Researcher: The target is a STAS/SEC14 domain-containing protein from Flavobacteriaceae.

Target sequence: MAKTITSHFPGVLEVKDFYQNDAADVYLYEKFAVVEVKEGQTLSYVNGFTLLVKGLKINGAKPWIYISNRVNSYSVVPTDYKYLNKVPTLKGLAIVSAEKSELNNAHLEKAFFKKPFKIVDSLDSALAWGTEILAESKQ

Starting binder: SLSEEELKRAVEKSLEALERLKKRAEEKGDKLNYAISTGAIPFLEAIKNNVKAVRIRLNFILSIIKDLEEELN

This is the structural model for those sequences.
Amino acid sequence: MAKTITSHFPGVLEVKDFYQNDAADVYLYEKFAVVEVKEGQTLSYVNGFTLLVKGLKINGAKPWIYISNRVNSYSVVPTDYKYLNKVPTLKGLAIVSAEKSELNNAHLEKAFFKKPFKIVDSLDSALAWGTEILAESKQ
Amino acid sequence: SLSEEELKRAVEKSLEALERLKKRAEEKGDKLNYAISTGAIPFLEAIKNNVKAVRIRLNFILSIIKDLEEELN
Repeated sequence: MAKTITSHFPGVLEVKDFYQNDAADVYLYEKFAVVEVKEGQTLSYVNGFTLLVKGLKINGAKPWIYISNRVNSYSVVPTDYKYLNKVPTLKGLAIVSAEKSELNNAHLEKAFFKKPFKIVDSLDSALAWGTEILAESKQ
Repeated sequence: SLSEEELKRAVEKSLEALERLKKRAEEKGDKLNYAISTGAIPFLEAIKNNVKAVRIRLNFILSIIKDLEEELN
């Protein structure tokens, strides 16, 4: 452990792994992946695919929740969410943003994701919601 | 390094392999490898007509296919 990675959920979840590319940082937790797109970047399916595969191989067949933590100004390609719909272990997507402009854009993104999708203003709300979704999926 | 025609053939063969491996993963109930193969197909489709993108990313796809073949055979 050559460096310290601070948890988004101190006292609740520990960071299981951290990895990145030019577009985004991924903080992997038990059953959750928090993805933070870097300032000024565009996250697409093509440039994010290596991050997706790495997370899938670490988590295995376990169901999981994708948390998009909107901490920077960036762009997404909303039509690319159709490819995430096909990942059977992915059970839900939560958007976390405190800014109203990001919340408006997130509603447009919802149309392209056909699994449980939630827009919240805090990481704690995303964790609570994601935990509910995962509990429902086990049934 | 590979010519444009060789890259095109490698993409075609890779798509064929991924479709076969996706079906094999589905038949075996292997959710992880089904997710990986299902995700790799549109990734490869998105770059197939861009020679520069294929040159950069083909070895990654081939490593995925190798892993899938080892786990699903």

Modeller: All structures and binding effects here are inferred by computation, not measured.

Researcher: What happens with the binder substitutions T38→I in helix 2 and R57→M in helix 3?

Modeller: Predicted binding is greatly reduced. In the parent sequence, the best design so far, T38 rests against target K86 and R57 against target V46. Both become nonpolar, but the candidate has no reliable placement on the target, so contacts cannot explain the loss.

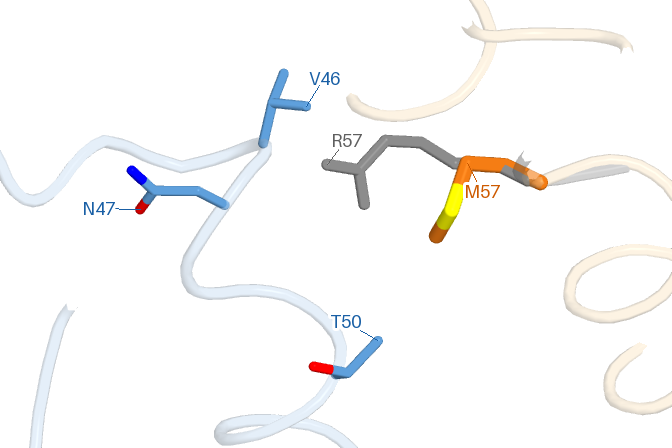
R57→M overlaid on the parent pose, with the old side chain gray, the new one orange and target V46, N47 and T50 blue. These views use one predicted model apiece and draw its polar contacts as dashes; the text counts only contacts that most of the models share.

Researcher: What about L32→M, A35→Q, G39→N and F60→D?

Modeller: That candidate ranks far worse, and its pose is uncertain. Originally, L32 meets target L56 and G60, A35 meets target P88, and the G39 backbone hydrogen-bonds to target Y45. F60 covers target F49, T50 and V53. Burying aspartate on that largely nonpolar patch could be costly, though its effect is not isolated.

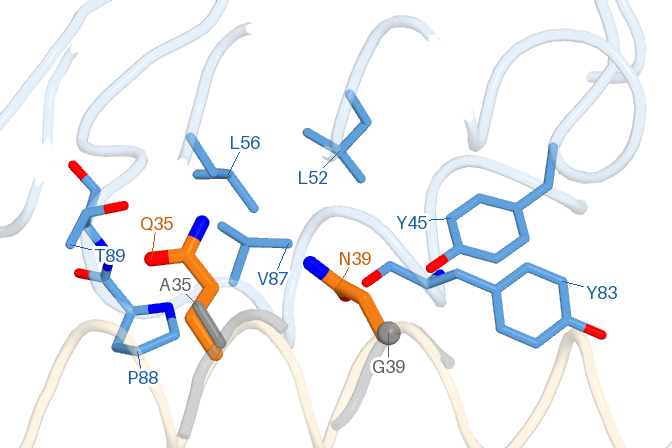
G39→N and A35→Q overlaid on the parent pose, near target Y45, L56 and P88.

Researcher: And L32→R, A35→T, T38→I and E45→K, all in helix 2?

Modeller: Predicted affinity decreases sharply, with no dependable complex. Binder E45 has no stable contact to lose, while the other original residues lie against target L56, G60, K86 and P88. The larger, more polar T35 may fit poorly beside target P88, but the cause is uncertain.

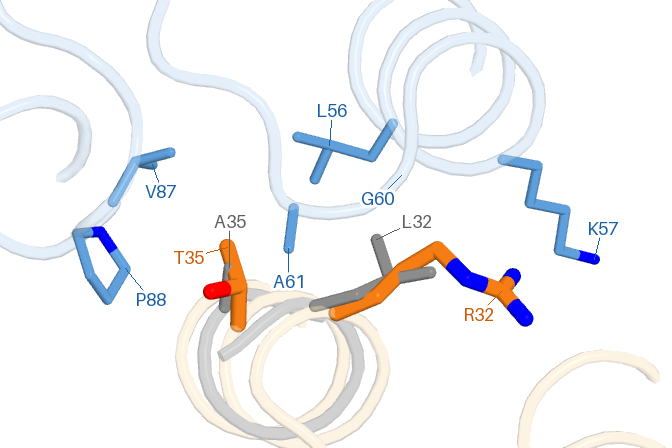
L32→R and A35→T beside target L56, K57, G60 and P88.

Researcher: How do A35→I, T38→S, A40→T and R57→E fare?

Modeller: They rank far worse, so the starting binder remains the parent sequence. Its small A35 and A40 fit against target P88 and F49, respectively. Branched replacements might crowd those spots, but there is no trustworthy pose to confirm it.

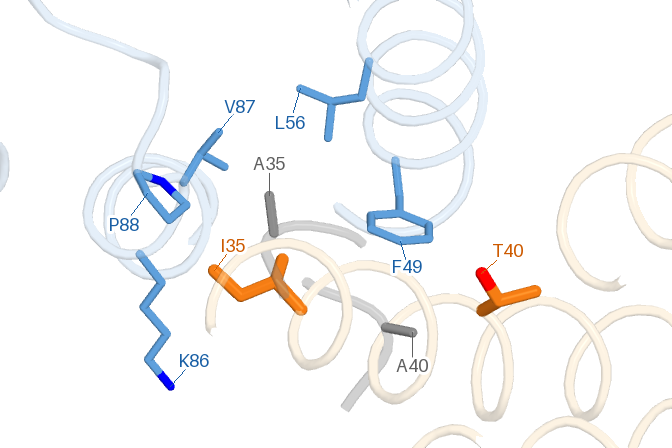
A35→I and A40→T with target F49, L56 and P88.

Researcher: What do L32→K and F60→Y do?

Modeller: Predicted binding is improved, and both enter the parent sequence. K32 keeps target G60 but leaves target L56, which binder A35 now touches. Y60 stays on target F49 and T50 while giving up V53. Tyrosine preserves the aromatic ring, and both replacements may suit partly exposed sites, but neither can be credited alone.

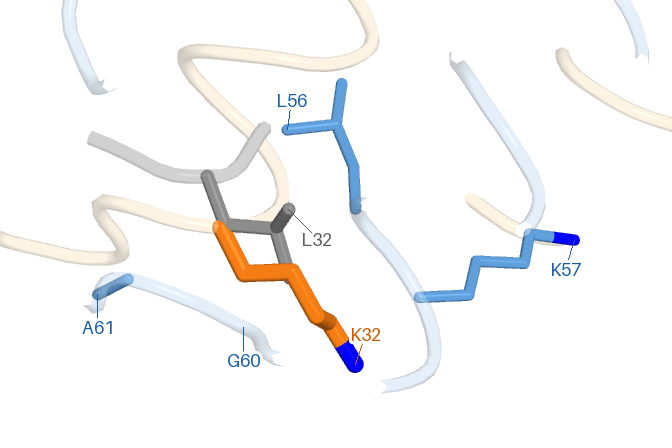
L32→K beside target L56, K57, G60 and A61.

Researcher: From there, what about K31→L, T38→Q, Y60→L and I64→T?

Modeller: The candidate is predicted to bind much worse. L31 keeps target A61 and adds P88 and T89, while Q38 stays on target K86. In helix 3, however, L60 loses target T50 and T64 only grazes target F49. Thinner packing around that phenylalanine plausibly outweighs the gains.

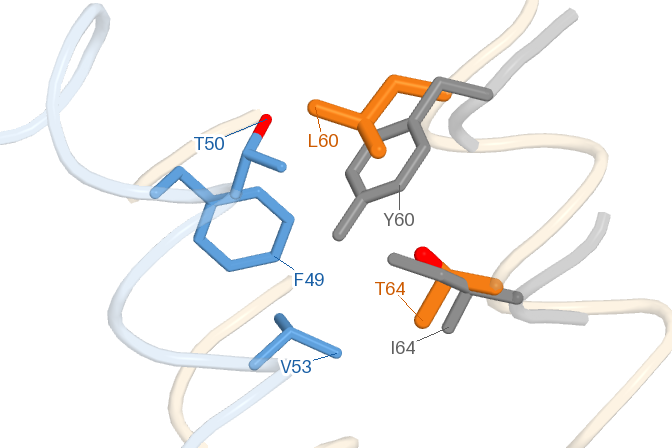
Y60→L and I64→T facing target F49, T50 and V53.

Researcher: Suppose the substitutions are Y34→M, A35→N, F43→L and R57→W.

Modeller: Predicted affinity decreases, and the binder sits differently. M34 loses target P88, and N35 leaves target L56 and P88 to brush V46. Binder position 43 shifts from target Y45, V46 and F49 to F49, L52, V53 and L56. W57 abandons target V46 for L52, L56 and the V87 to T89 loop. These new hydrophobic contacts apparently do not replace the original fit.

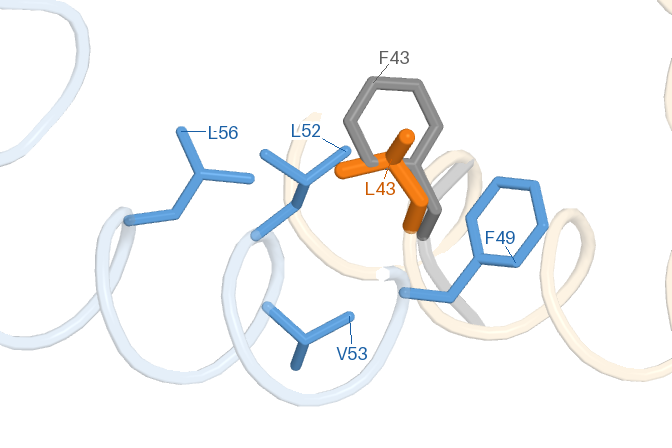
F43→L with target F49, L52, V53 and L56, the old binder overlaid on the new pose.

Researcher: What comes of I36→W, G39→Y, F43→I and Y60→F?

Modeller: Predicted binding is greatly reduced, and no clear pose emerges. In the parent sequence, I36 lies on target L56 and K57, G39 approaches target Y45, and F43 spans target Y45, V46 and F49. Large rings at 36 and 39 might hold helix 2 away, while I43 removes an existing aromatic contact.

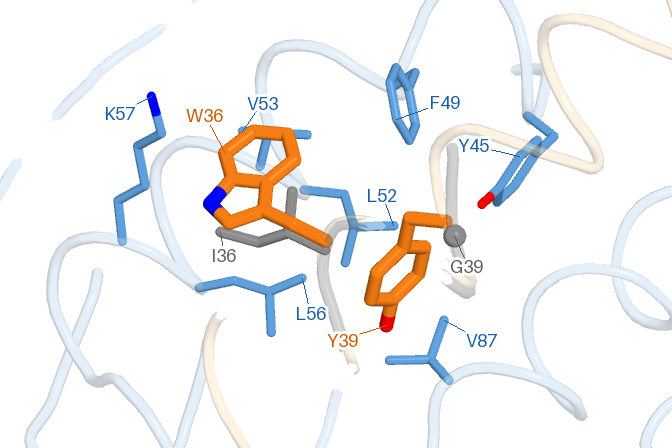
I36→W and G39→Y overlaid on the parent pose, among target Y45, F49, L56 and K57.

Researcher: And A40→S with A46→E?

Modeller: This pair ranks worse. Binder A46 only skims target V46 and Y83, whereas E46 packs against both and hydrogen-bonds to Y83. Meanwhile, the more polar S40 loosens alanine's contact with target F49. The cost of placing polar groups beside these nonpolar surfaces could offset the new bond.

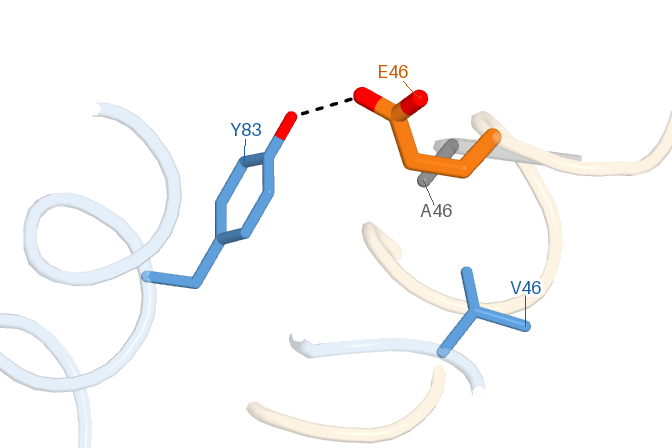
A46→E beside target V46 and Y83.

Researcher: How about K31→D with A35→V?

Modeller: Predicted affinity decreases steeply. K31 normally touches target A61, and A35 nestles between target L56 and P88. Valine may be too bulky there, but without a credible pose or a single-substitution candidate, the charge reversal is equally suspect.

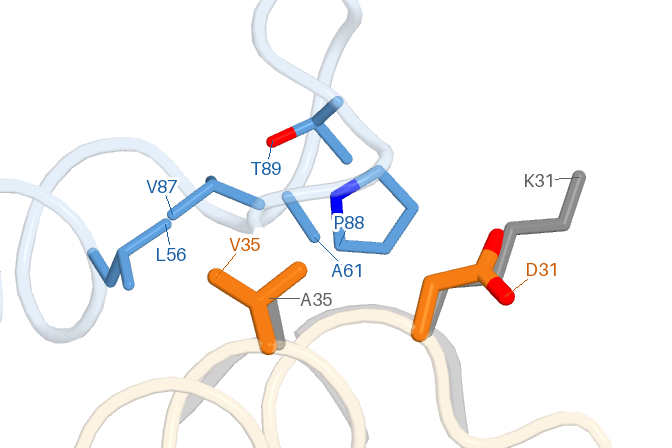
A35→V and K31→D near target L56, A61 and P88.

Researcher: What about A35→T, I36→W, A40→R and Y60→L?

Modeller: The candidate ranks far worse and cannot be placed reliably. It enlarges the helix 2 residues facing target F49, L56, K57 and P88, and removes the ring on target F49 and T50. Crowding is a reasonable guess.

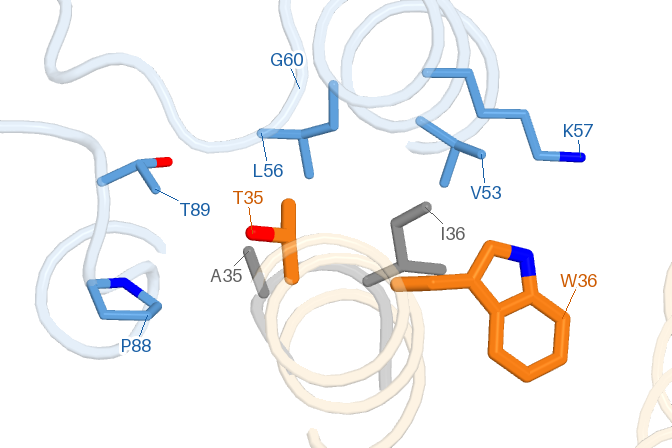
A35→T and I36→W overlaid on the parent pose, near target L56, K57 and P88.

Researcher: And K31→R with R57→W?

Modeller: Predicted binding is strongly reduced. The parent residues touch target A61 and V46, respectively, and their replacements' contacts are uncertain. Since R31 retains the charge, the rigid, neutral tryptophan seems the likelier cause, though that is only inference.

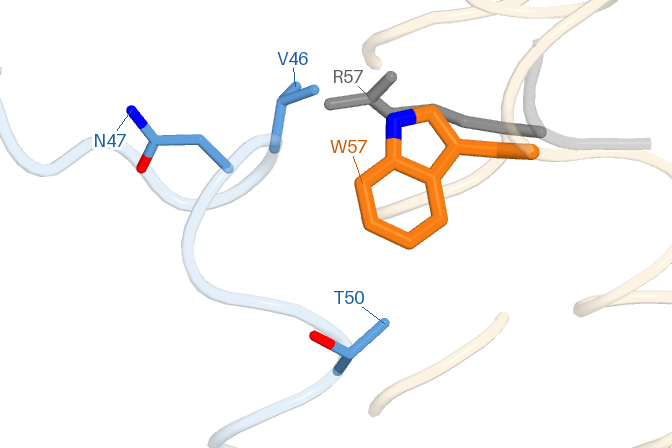
R57→W beside target V46, N47 and T50.

Researcher: What happens with T38→I and P42→A?

Modeller: Predicted affinity increases, and both are carried forward. I38 keeps target K86 and reaches P88, while A42 keeps target Y83 and adds Y45. Binder A46 settles onto target Y83, although binder A40 leaves target F49. Isoleucine offers more nonpolar surface, and replacing proline may make helix 2 more regular. T38→I also appears in much poorer candidates, so its companions seem to matter.

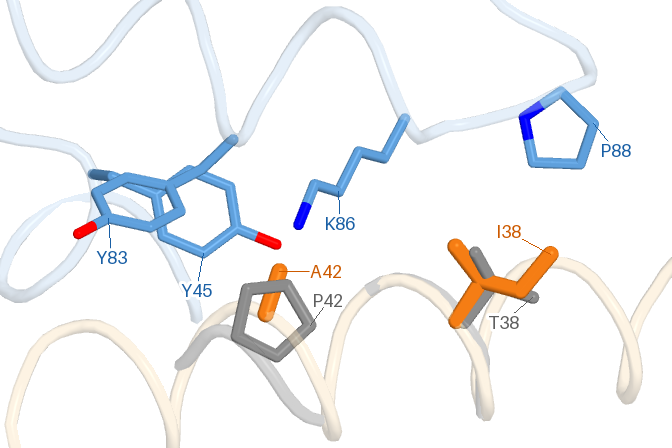
P42→A and T38→I with target Y45, Y83, K86 and P88.

Researcher: On that parent sequence, what do E45→K and A46→E do?

Modeller: They rank far worse, leaving no convincing pose. Beforehand, binder E45 grazes target Y83 and A46 packs against it. Rearranging charges beside that ring may disturb the fit, but the contacts do not establish why.

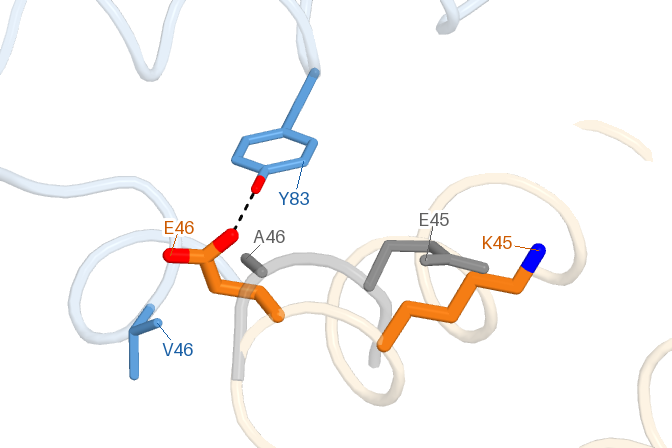
A46→E and E45→K near target V46 and Y83.

Researcher: What if A46→E is paired with K31→D?

Modeller: This candidate is also predicted to bind much worse. Carboxylates replace the residues touching target Y83 and A61, and the resulting placement is unreliable. Each substitution has appeared in a poorer candidate, but never alone, so the cause remains open.

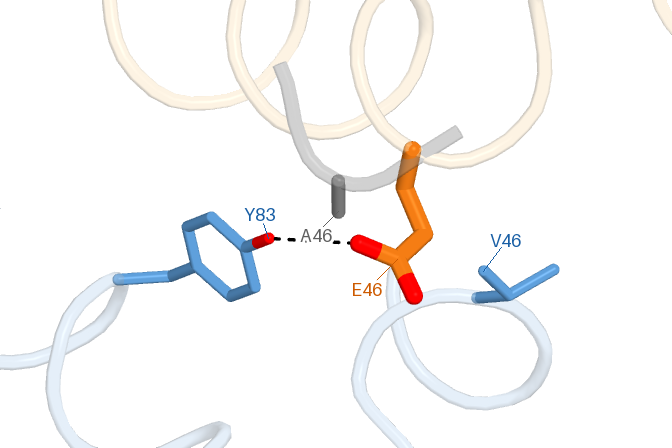
A46→E with target V46 and Y83.

Researcher: What do F43→M and A46→Y do?

Modeller: Predicted affinity decreases greatly. M43 keeps target V46 and F49 and adds Y45. Y46 spreads from target Y83 to Y45, V46 and D80, hydrogen-bonding to D80, but binder I47 loses target V46. The broader contacts do not explain the drop; losing the F43 ring or displacing I47 might. Neither substitution is kept.

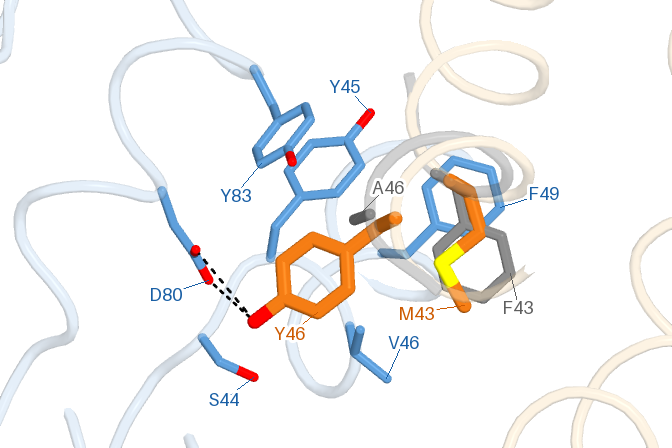
A46→Y and F43→M with target Y45, V46, F49, D80 and Y83.

Researcher: How do G39→V, E45→K, A46→E and D67→E fare?

Modeller: Predicted binding is improved, and all four are kept. V39 retains the backbone hydrogen bond to target Y45 and adds packing against F49, L52 and L56, which glycine has no side chain to supply. K45 makes no lasting contact, E46 hydrogen-bonds to target Y83, and E67 preserves the salt bridge with target K57. Binder K32 gains target K57 and A61, and binder I61 gains target F49, while binder K31 and R57 lose their packing on target A61 and V46.

Because E45→K and A46→E as a pair rank far worse on the same parent sequence, the recovery traces to G39→V, D67→E or both. The contacts suggest valine filling a hydrophobic space.

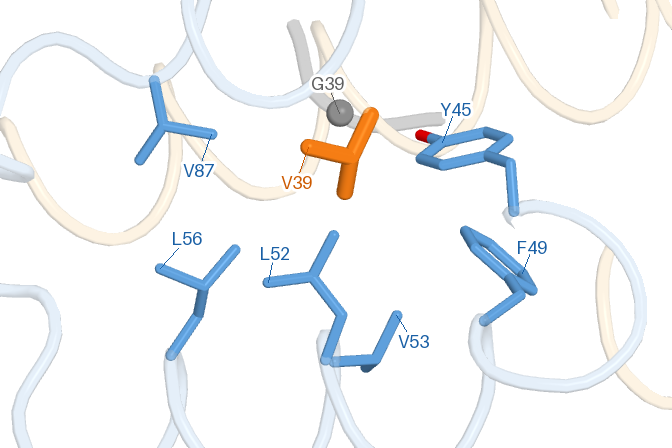
G39→V among target Y45, F49, L52 and L56.

Researcher: Which design is best overall?

Modeller: That last candidate, which ranks far better than the start and has a confidently predicted interface. It carries L32→K, T38→I, G39→V, P42→A, E45→K, A46→E, F60→Y and D67→E.

Final binder: SLSEEELKRAVEKSLEALERLKKRAEEKGDKKNYAISIVAIAFLKEIKNNVKAVRIRLNYILSIIKELEEELN

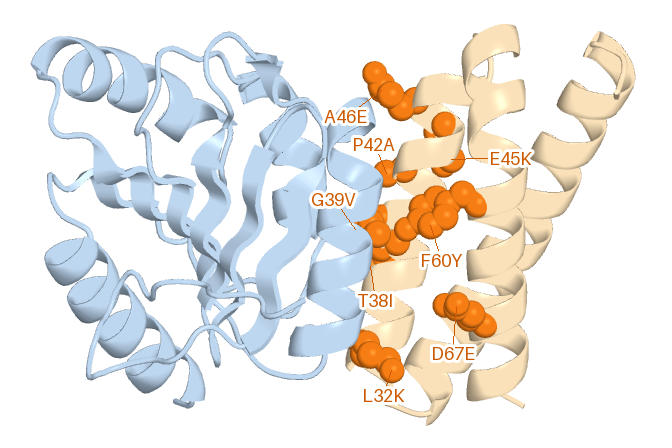
The final complex, with the target pale blue, the binder pale orange and side chains that differ from the start as orange spheres.

Researcher: What does this target want from a binder?

Modeller: The predictions favor close nonpolar packing around target F49, supplied by binder V39, F43, Y60, I61 and I64, with aromatic rings at 43 and 60. They favor small residues at binder 35 and 42, and hydrophobic ones at 34 and 38 against target P88, at 36 against target L56 and at 47 against target V46. Polar contacts complete the site: an acid at binder 67 for target K57, and hydrogen bonds from binder R57 to the target V46 backbone and from the binder 39 backbone to target Y45. Binder E46 is accepted in only one of the combinations tried.

They disfavor candidates that enlarge binder 35, put tryptophan at 36 or 57, or remove the rings at 43 or 60, although these warnings all come from combined substitutions.